Designing an antibody against the RCK C-terminal domain of BPP1579

An arginine on a loop between two helical stretches marked the binding site on this target, the RCK C-terminal domain of the uncharacterized transporter BPP1579 from Bordetella parapertussis. The site also included a hydrophobic patch and a group of basic side chains.

The target sequence was: VPDARALNIPLDQAEILVTNKEVTGRPLKTFRGSELAGQIQLQRVERSGVPLPIGLETTLQKRDVLFVTGLQPAVSKAGEIFGV

The starting antibody Fv was: VH: QVQLVQSGAEVKKPGASVKVSCKASGYLSEFTNIHWVRQAPGQGLEWMGYIVLSDGFTKYNEKFRGKATMTSDTSASTAYMELSSLRSDDTAVYYCARIEPHSSGFAYWGQGTTVTVSS VL: DIVMTQSPSTLSASVGDRVTITCKASQDIFNDLAWYQQKPGKAPKLLISDASRLQSGVPSRFSGSGSGTEFTLTISSLQPDDFATYFCQQDLDDPDTFGQGTKLEIK

Folding the sequences together gives this model.
Amino acid sequence: VPDARALNIPLDQAEILVTNKEVTGRPLKTFRGSELAGQIQLQRVERSGVPLPIGLETTLQKRDVLFVTGLQPAVSKAGEIFGV
Amino acid sequence: QVQLVQSGAEVKKPGASVKVSCKASGYLSEFTNIHWVRQAPGQGLEWMGYIVLSDGFTKYNEKFRGKATMTSDTSASTAYMELSSLRSDDTAVYYCARIEPHSSGFAYWGQGTTVTVSS
Amino acid sequence: DIVMTQSPSTLSASVGDRVTITCKASQDIFNDLAWYQQKPGKAPKLLISDASRLQSGVPSRFSGSGSGTEFTLTISSLQPDDFATYFCQQDLDDPDTFGQGTKLEIK
């Protein structure tokens, strides 16, 4: 029987293409008070295929790729908020 | 259901200030931005900046830094823009606007507030 | 700043005509382009998002195409309600910038 485990196992990490302009252009530190900030870890940001240094003053842009980890519900929520 | 309602037209003398309001209704999130766009008579559209309703974070087009001050009242779901030291070339219609997340462009616009600066 | 240049600035046309308005960006903006219609005394109305995605309630005679630096708004068969000013806008990067506008007038 084909194992549907990939469909049943929560995703613990994701790559999110930033598409939501409401979350771009502001420093990452401004998200520390958000509900999501305590539920995911931002591992890496890439811009045009190149890793971007992550700091409190880093700003996201459309088409950045976020590499996040966390429990599956939080990772899915991050995808809905930031992009795809 | 998403709706932006702005305060009424203003006539001011040079040197005065004006505060325009924009009340947002419908779906709001902790990330909701309210943008301000101006249009001088017979001219195109200029993006002025935005404010995040929930926490008051602002980002300004540098052209308008020092002229415009954006604030918010989160409990009233209202954004404000104050223009200081008004001059005749500040005469314009000022719009507030809001995006649909994950899409380009402003899907929602206030009706506009005409500010007229004349002697 | 990303400069958006529209052409033509004014377009005269008759009901039933196919009209095309172009918008050029000073750098690659991918598909992060919107088109608006504006009538006198009214706020702009979003017609098209993401270069080609028609907004709900916008007639199917409107279409958008292009990517990168060159974009086109087409009205396939002009109707009386379509005489207005049209703007493009990029929203890839701050500051958002608009084209200077194209006034579509009755010939």

Residues were numbered sequentially along each chain, not by an antibody scheme. All structures and outcomes here were predicted by a model, and none was checked by experiment.

At the outset, heavy Val52, Asp55 and Phe57 gathered around that arginine, target Arg26. Heavy Phe31 lay on the patch formed by target Val23, Phe31 and Ile81, while light-chain aspartates paired with target Lys21, Lys62 and Arg63. Each trial altered the template, meaning the best design so far.

The first trial, light D94E, was predicted to be neutral. The aspartate had only grazed target Lys21 and Gly25, and the longer glutamate found no lasting partner. The template was unchanged.

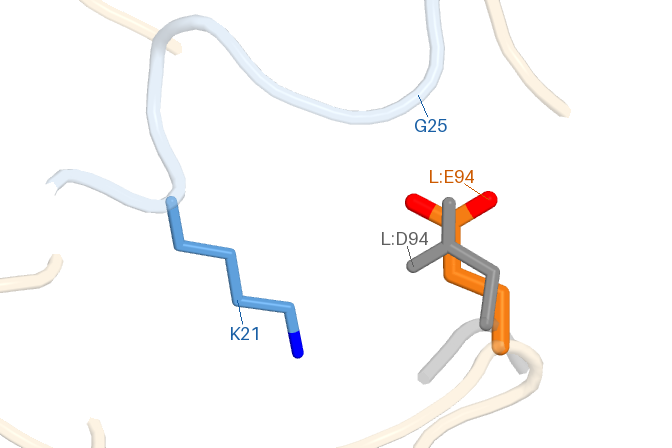
Light D94E is shown near target Lys21 and Gly25, with the old side chain gray, the new one orange and target residues blue. Throughout, dashed lines are the polar contacts of just the one model drawn; some don't hold up in repeat predictions, and the text doesn't count them.

Heavy F57Y was predicted to bind slightly more tightly and became the template. Both rings rested against target Arg26, Pro27 and Thr30, so the contacts did not explain the gain. A hydroxyl may have suited these fairly polar surroundings, although it formed no new hydrogen bond to the target.

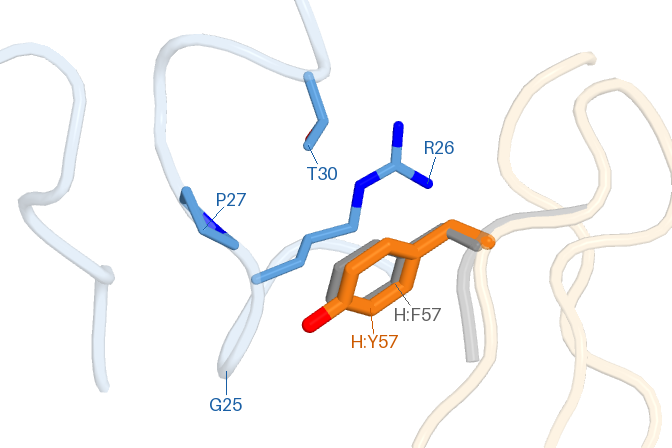
Heavy F57Y is shown with target Gly25, Arg26, Pro27 and Thr30.

The predicted effect of heavy F31E + light N31V was negative, and the pair was dropped. The glutamate still met target Val23 and Ile81 but no longer reached Phe31 or Ser34. The valine gave up the asparagine's hydrogen bond to target Arg63. Either placing a charge on a hydrophobic patch or removing that bond could have been costly.

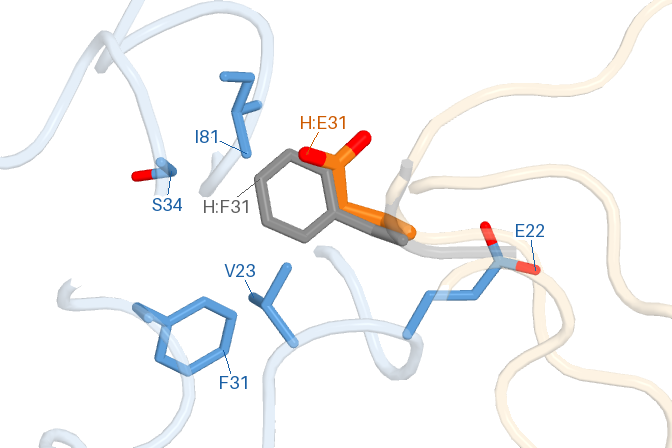
Heavy F31E is shown with target Glu22, Val23, Phe31, Ser34 and Ile81.

Heavy N33K + light F30R was predicted to be beneficial, and both swaps entered the template. The lysine kept the asparagine's contacts with target Glu22 and added hydrogen bonds to the backbone of target Lys21 and Thr24. A long side chain ending in an amine is well suited to reaching backbone carbonyls. The new arginine lay against target Arg63, as the phenylalanine had, but brought like charges together. The lysine looked the likelier source of the gain, though the trial did not separate the two.

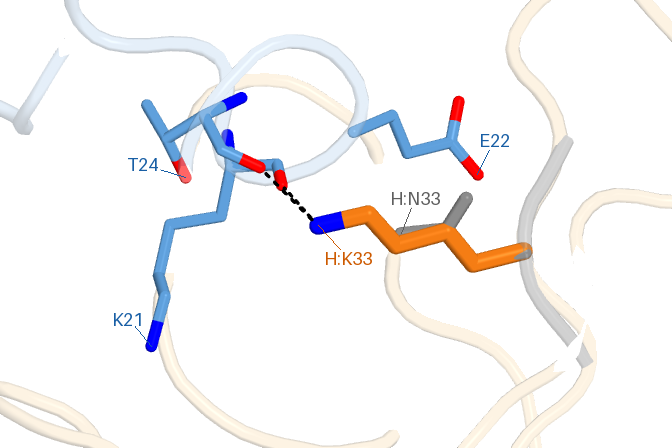
Heavy N33K is shown with target Lys21, Glu22 and Thr24.

With heavy F31V, the antibody was predicted to bind more weakly, so the phenylalanine stayed. Valine preserved the contacts with target Glu22, Val23 and Ile81 but fell short of target Phe31. Hydrophobic character alone was apparently not enough to replace the contact between two aromatic residues.

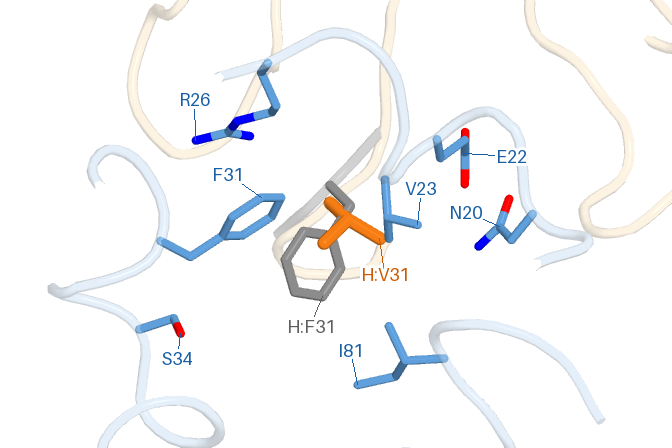
Heavy F31V is shown with target residues including Glu22, Val23, Phe31 and Ile81.

Heavy S29R + heavy K59H was slightly less likely to bind, by the model, and was set aside. The serine had brushed target Glu22, and the arginine merely skimmed Asn20, Glu22 and Glu80. The histidine lost the lysine's faint contact with target Gly25. The small cost may have arisen nearby, where heavy Phe31 lost its packing against target Glu22, as did heavy Val52 against target Arg26.

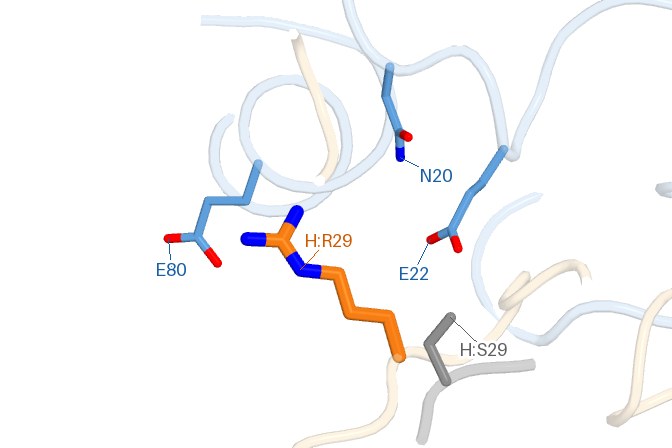
Heavy S29R is shown with target Asn20, Glu22 and Glu80.

Heavy D55T + heavy H102T was predicted to be damaging and was not kept. Threonine at position 55 could not maintain the salt bridge to target Arg26. The histidine had hydrogen-bonded to target Thr19 and fitted against Thr19, Asn20 and Gly83, whereas its smaller replacement hardly reached the surface. New contacts from heavy Pro101 to target Lys21 and Glu22 evidently did not compensate, and either swap could have been responsible.

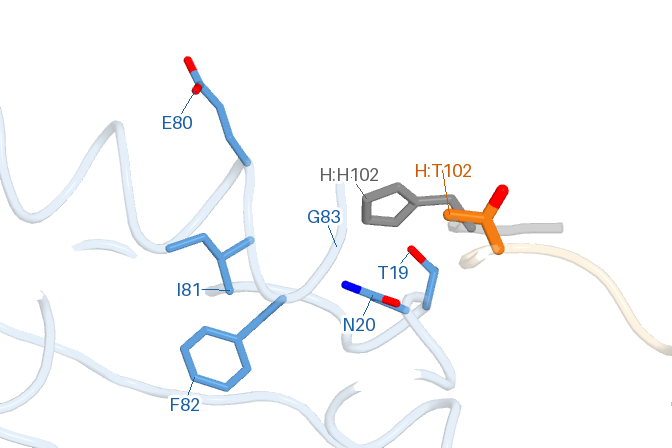
Heavy H102T is shown with target residues including Thr19, Asn20, Glu80 and Gly83.

Heavy Y57W was predicted to be tolerated, without a gain, and the template kept tyrosine. Tryptophan covered the same target residues, Arg26, Pro27 and Thr30, which suggested that a larger ring had little more to reach.

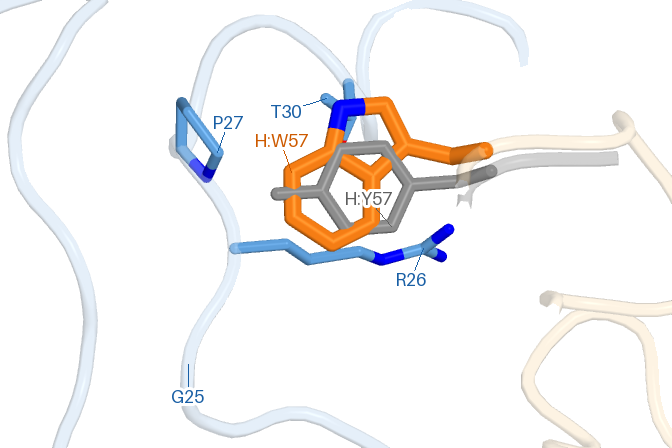
Heavy Y57W is shown with target Gly25, Arg26, Pro27 and Thr30.

For heavy F31Y the predicted effect was neutral, leaving the template as it was. Tyrosine lost the contact with target Glu22 but held on to Val23, Phe31 and Ile81. This fitted the idea that an aromatic ring served the patch by spanning it.

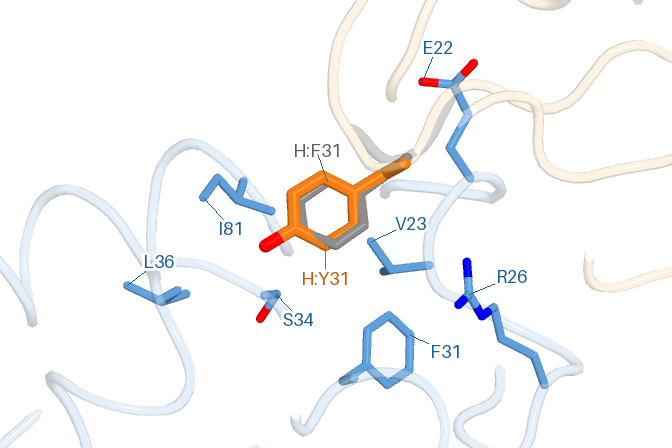
Heavy F31Y is shown with target residues including Glu22, Val23, Phe31 and Ile81.

The reversion heavy Y57F was predicted to be probably deleterious, and tyrosine remained. Once again both rings met target Arg26, Pro27 and Thr30, although heavy Val52 lost its contact with Arg26. The result was uncertain, but it agreed with the earlier slight preference for tyrosine.

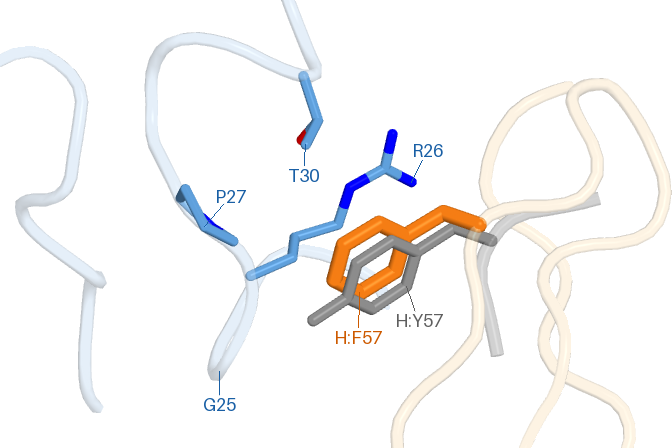
Heavy Y57F is shown with target Gly25, Arg26, Pro27 and Thr30.

Light D91S was predicted to bind more weakly and was discarded. Locally little seemed amiss, since serine kept the backbone hydrogen bond to target Lys21 and also bonded to it through its hydroxyl. Farther away, however, target Arg63 lost its packing with light Arg30, its hydrogen bond with light Asn31 and its salt bridge with light Asp32. The aspartate at position 91 may therefore have helped to seat the neighboring loop on this basic surface.

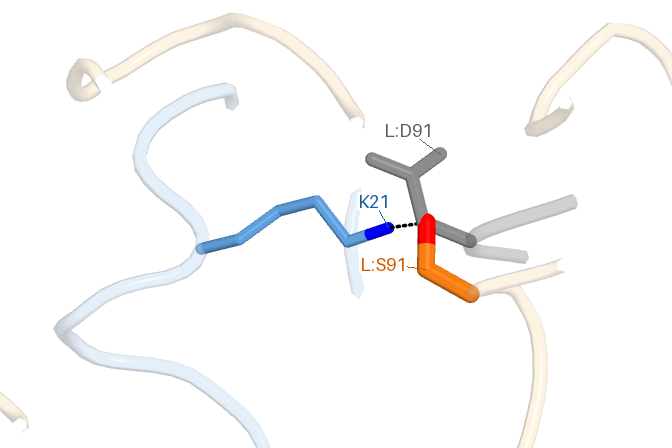
Light D91S is shown with target Lys21.

Heavy F31N was about as likely to bind as the template, by the model, and was not adopted. Asparagine stayed against target Glu22 and Val23, gave up Phe31 and Ile81, and formed a hydrogen bond to Arg26. That bond, which valine could not offer, may have offset the lost packing. The explanation was incomplete, however, because heavy Asp55 also lost its salt bridge to target Arg26, and heavy Lys33 its backbone hydrogen bond to target Glu22.

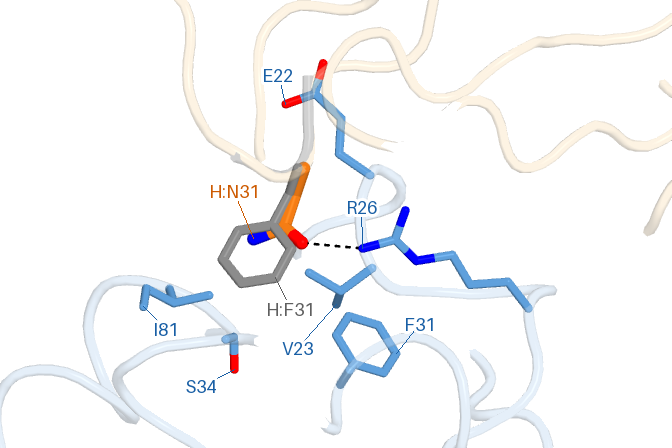
Heavy F31N is shown with target residues including Glu22, Val23, Arg26, Phe31 and Ile81.

Light L92Y was predicted to be slightly advantageous and joined the template. Leucine and tyrosine alike made only glancing contact with target Lys21 and Arg63, so the contacts left this gain unexplained.

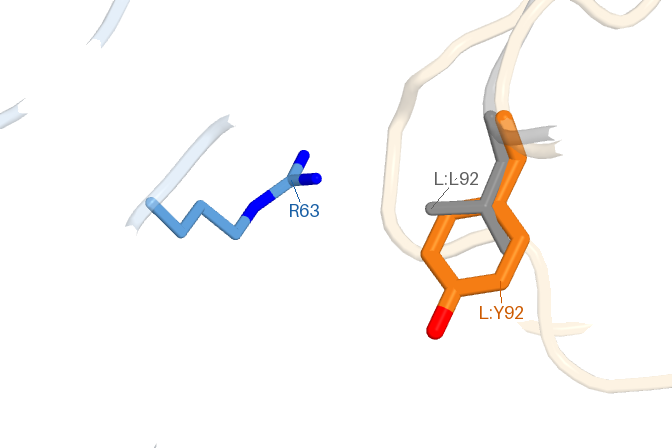
Light L92Y is shown with target Arg63.

The swap heavy P101T was predicted to be neutral, and proline was retained. Proline had lightly touched target Asn20 and Glu22, while threonine settled against Asn20. Losses elsewhere may have canceled any benefit, as heavy His102 no longer bonded to the backbone of target Glu80 and heavy Glu30 left target Ser34.

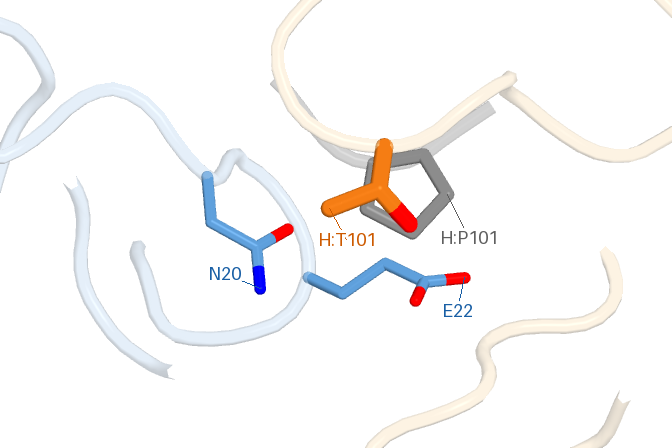
Heavy P101T is shown with target Asn20 and Glu22.

Light R30Y was predicted to bind about as tightly as the template, which kept its arginine. Tyrosine lay against target Arg63 without the like charge, while heavy Glu30 lost its contact with target Ser34. Arginine thus seemed neither essential nor much of a burden here, an indirect hint that heavy Lys33 had supplied the earlier joint gain.

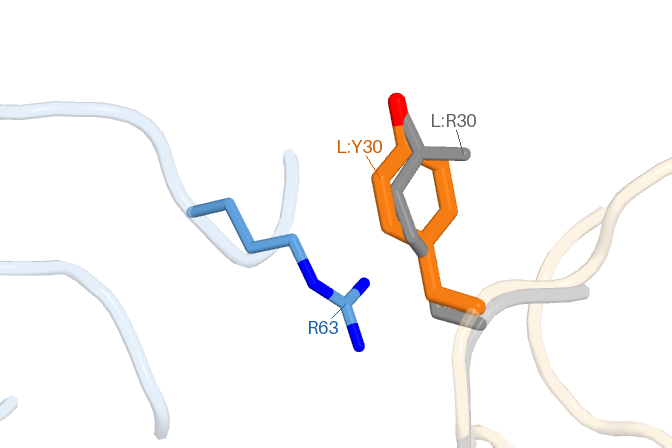
Light R30Y is shown with target Arg63.

The best design overall carried heavy N33K + heavy F57Y + light F30R + light L92Y. By the model it was far more likely to bind than the starting antibody, and its interface was predicted with confidence.

Its sequence was: VH: QVQLVQSGAEVKKPGASVKVSCKASGYLSEFTKIHWVRQAPGQGLEWMGYIVLSDGYTKYNEKFRGKATMTSDTSASTAYMELSSLRSDDTAVYYCARIEPHSSGFAYWGQGTTVTVSS VL: DIVMTQSPSTLSASVGDRVTITCKASQDIRNDLAWYQQKPGKAPKLLISDASRLQSGVPSRFSGSGSGTEFTLTISSLQPDDFATYFCQQDYDDPDTFGQGTKLEIK

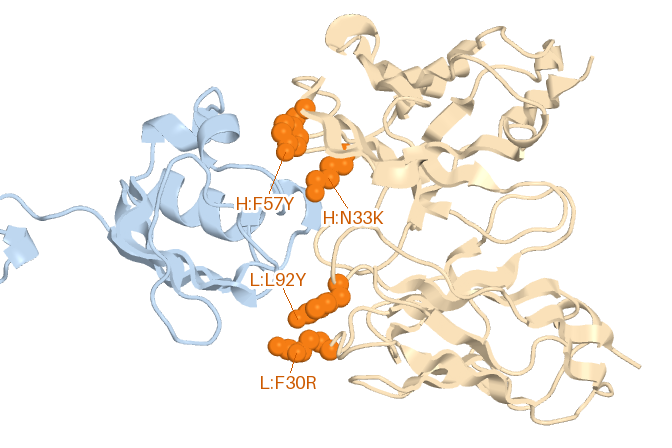
The final complex is shown with the target pale blue, the antibody pale orange and the side chains that differ from the start as orange spheres.

On the heavy chain, the predictions favored phenylalanine or tyrosine at position 31 to span target Val23, Phe31 and Ile81, with asparagine tolerated as a polar alternative. They favored tyrosine or tryptophan at position 57, against target Arg26, Pro27 and Thr30, and probably lysine at position 33 to reach the target backbone. Heavy Asp55 and His102, facing target Arg26 and Thr19 respectively, were best retained, though they were tested only together.

On the light chain, the predictions favored an acidic, hydrogen-bonding surface of Asn31, Asp32, Asp50 and Asp91 opposite target Lys21, Lys62 and Arg63, although only Asp91 was tested alone. Light position 30 accepted arginine or tyrosine, and position 92 slightly preferred tyrosine to leucine. The changes to avoid were valine at heavy 31, serine at light 91, and combinations that put a charge on the hydrophobic patch or stripped away established polar contacts.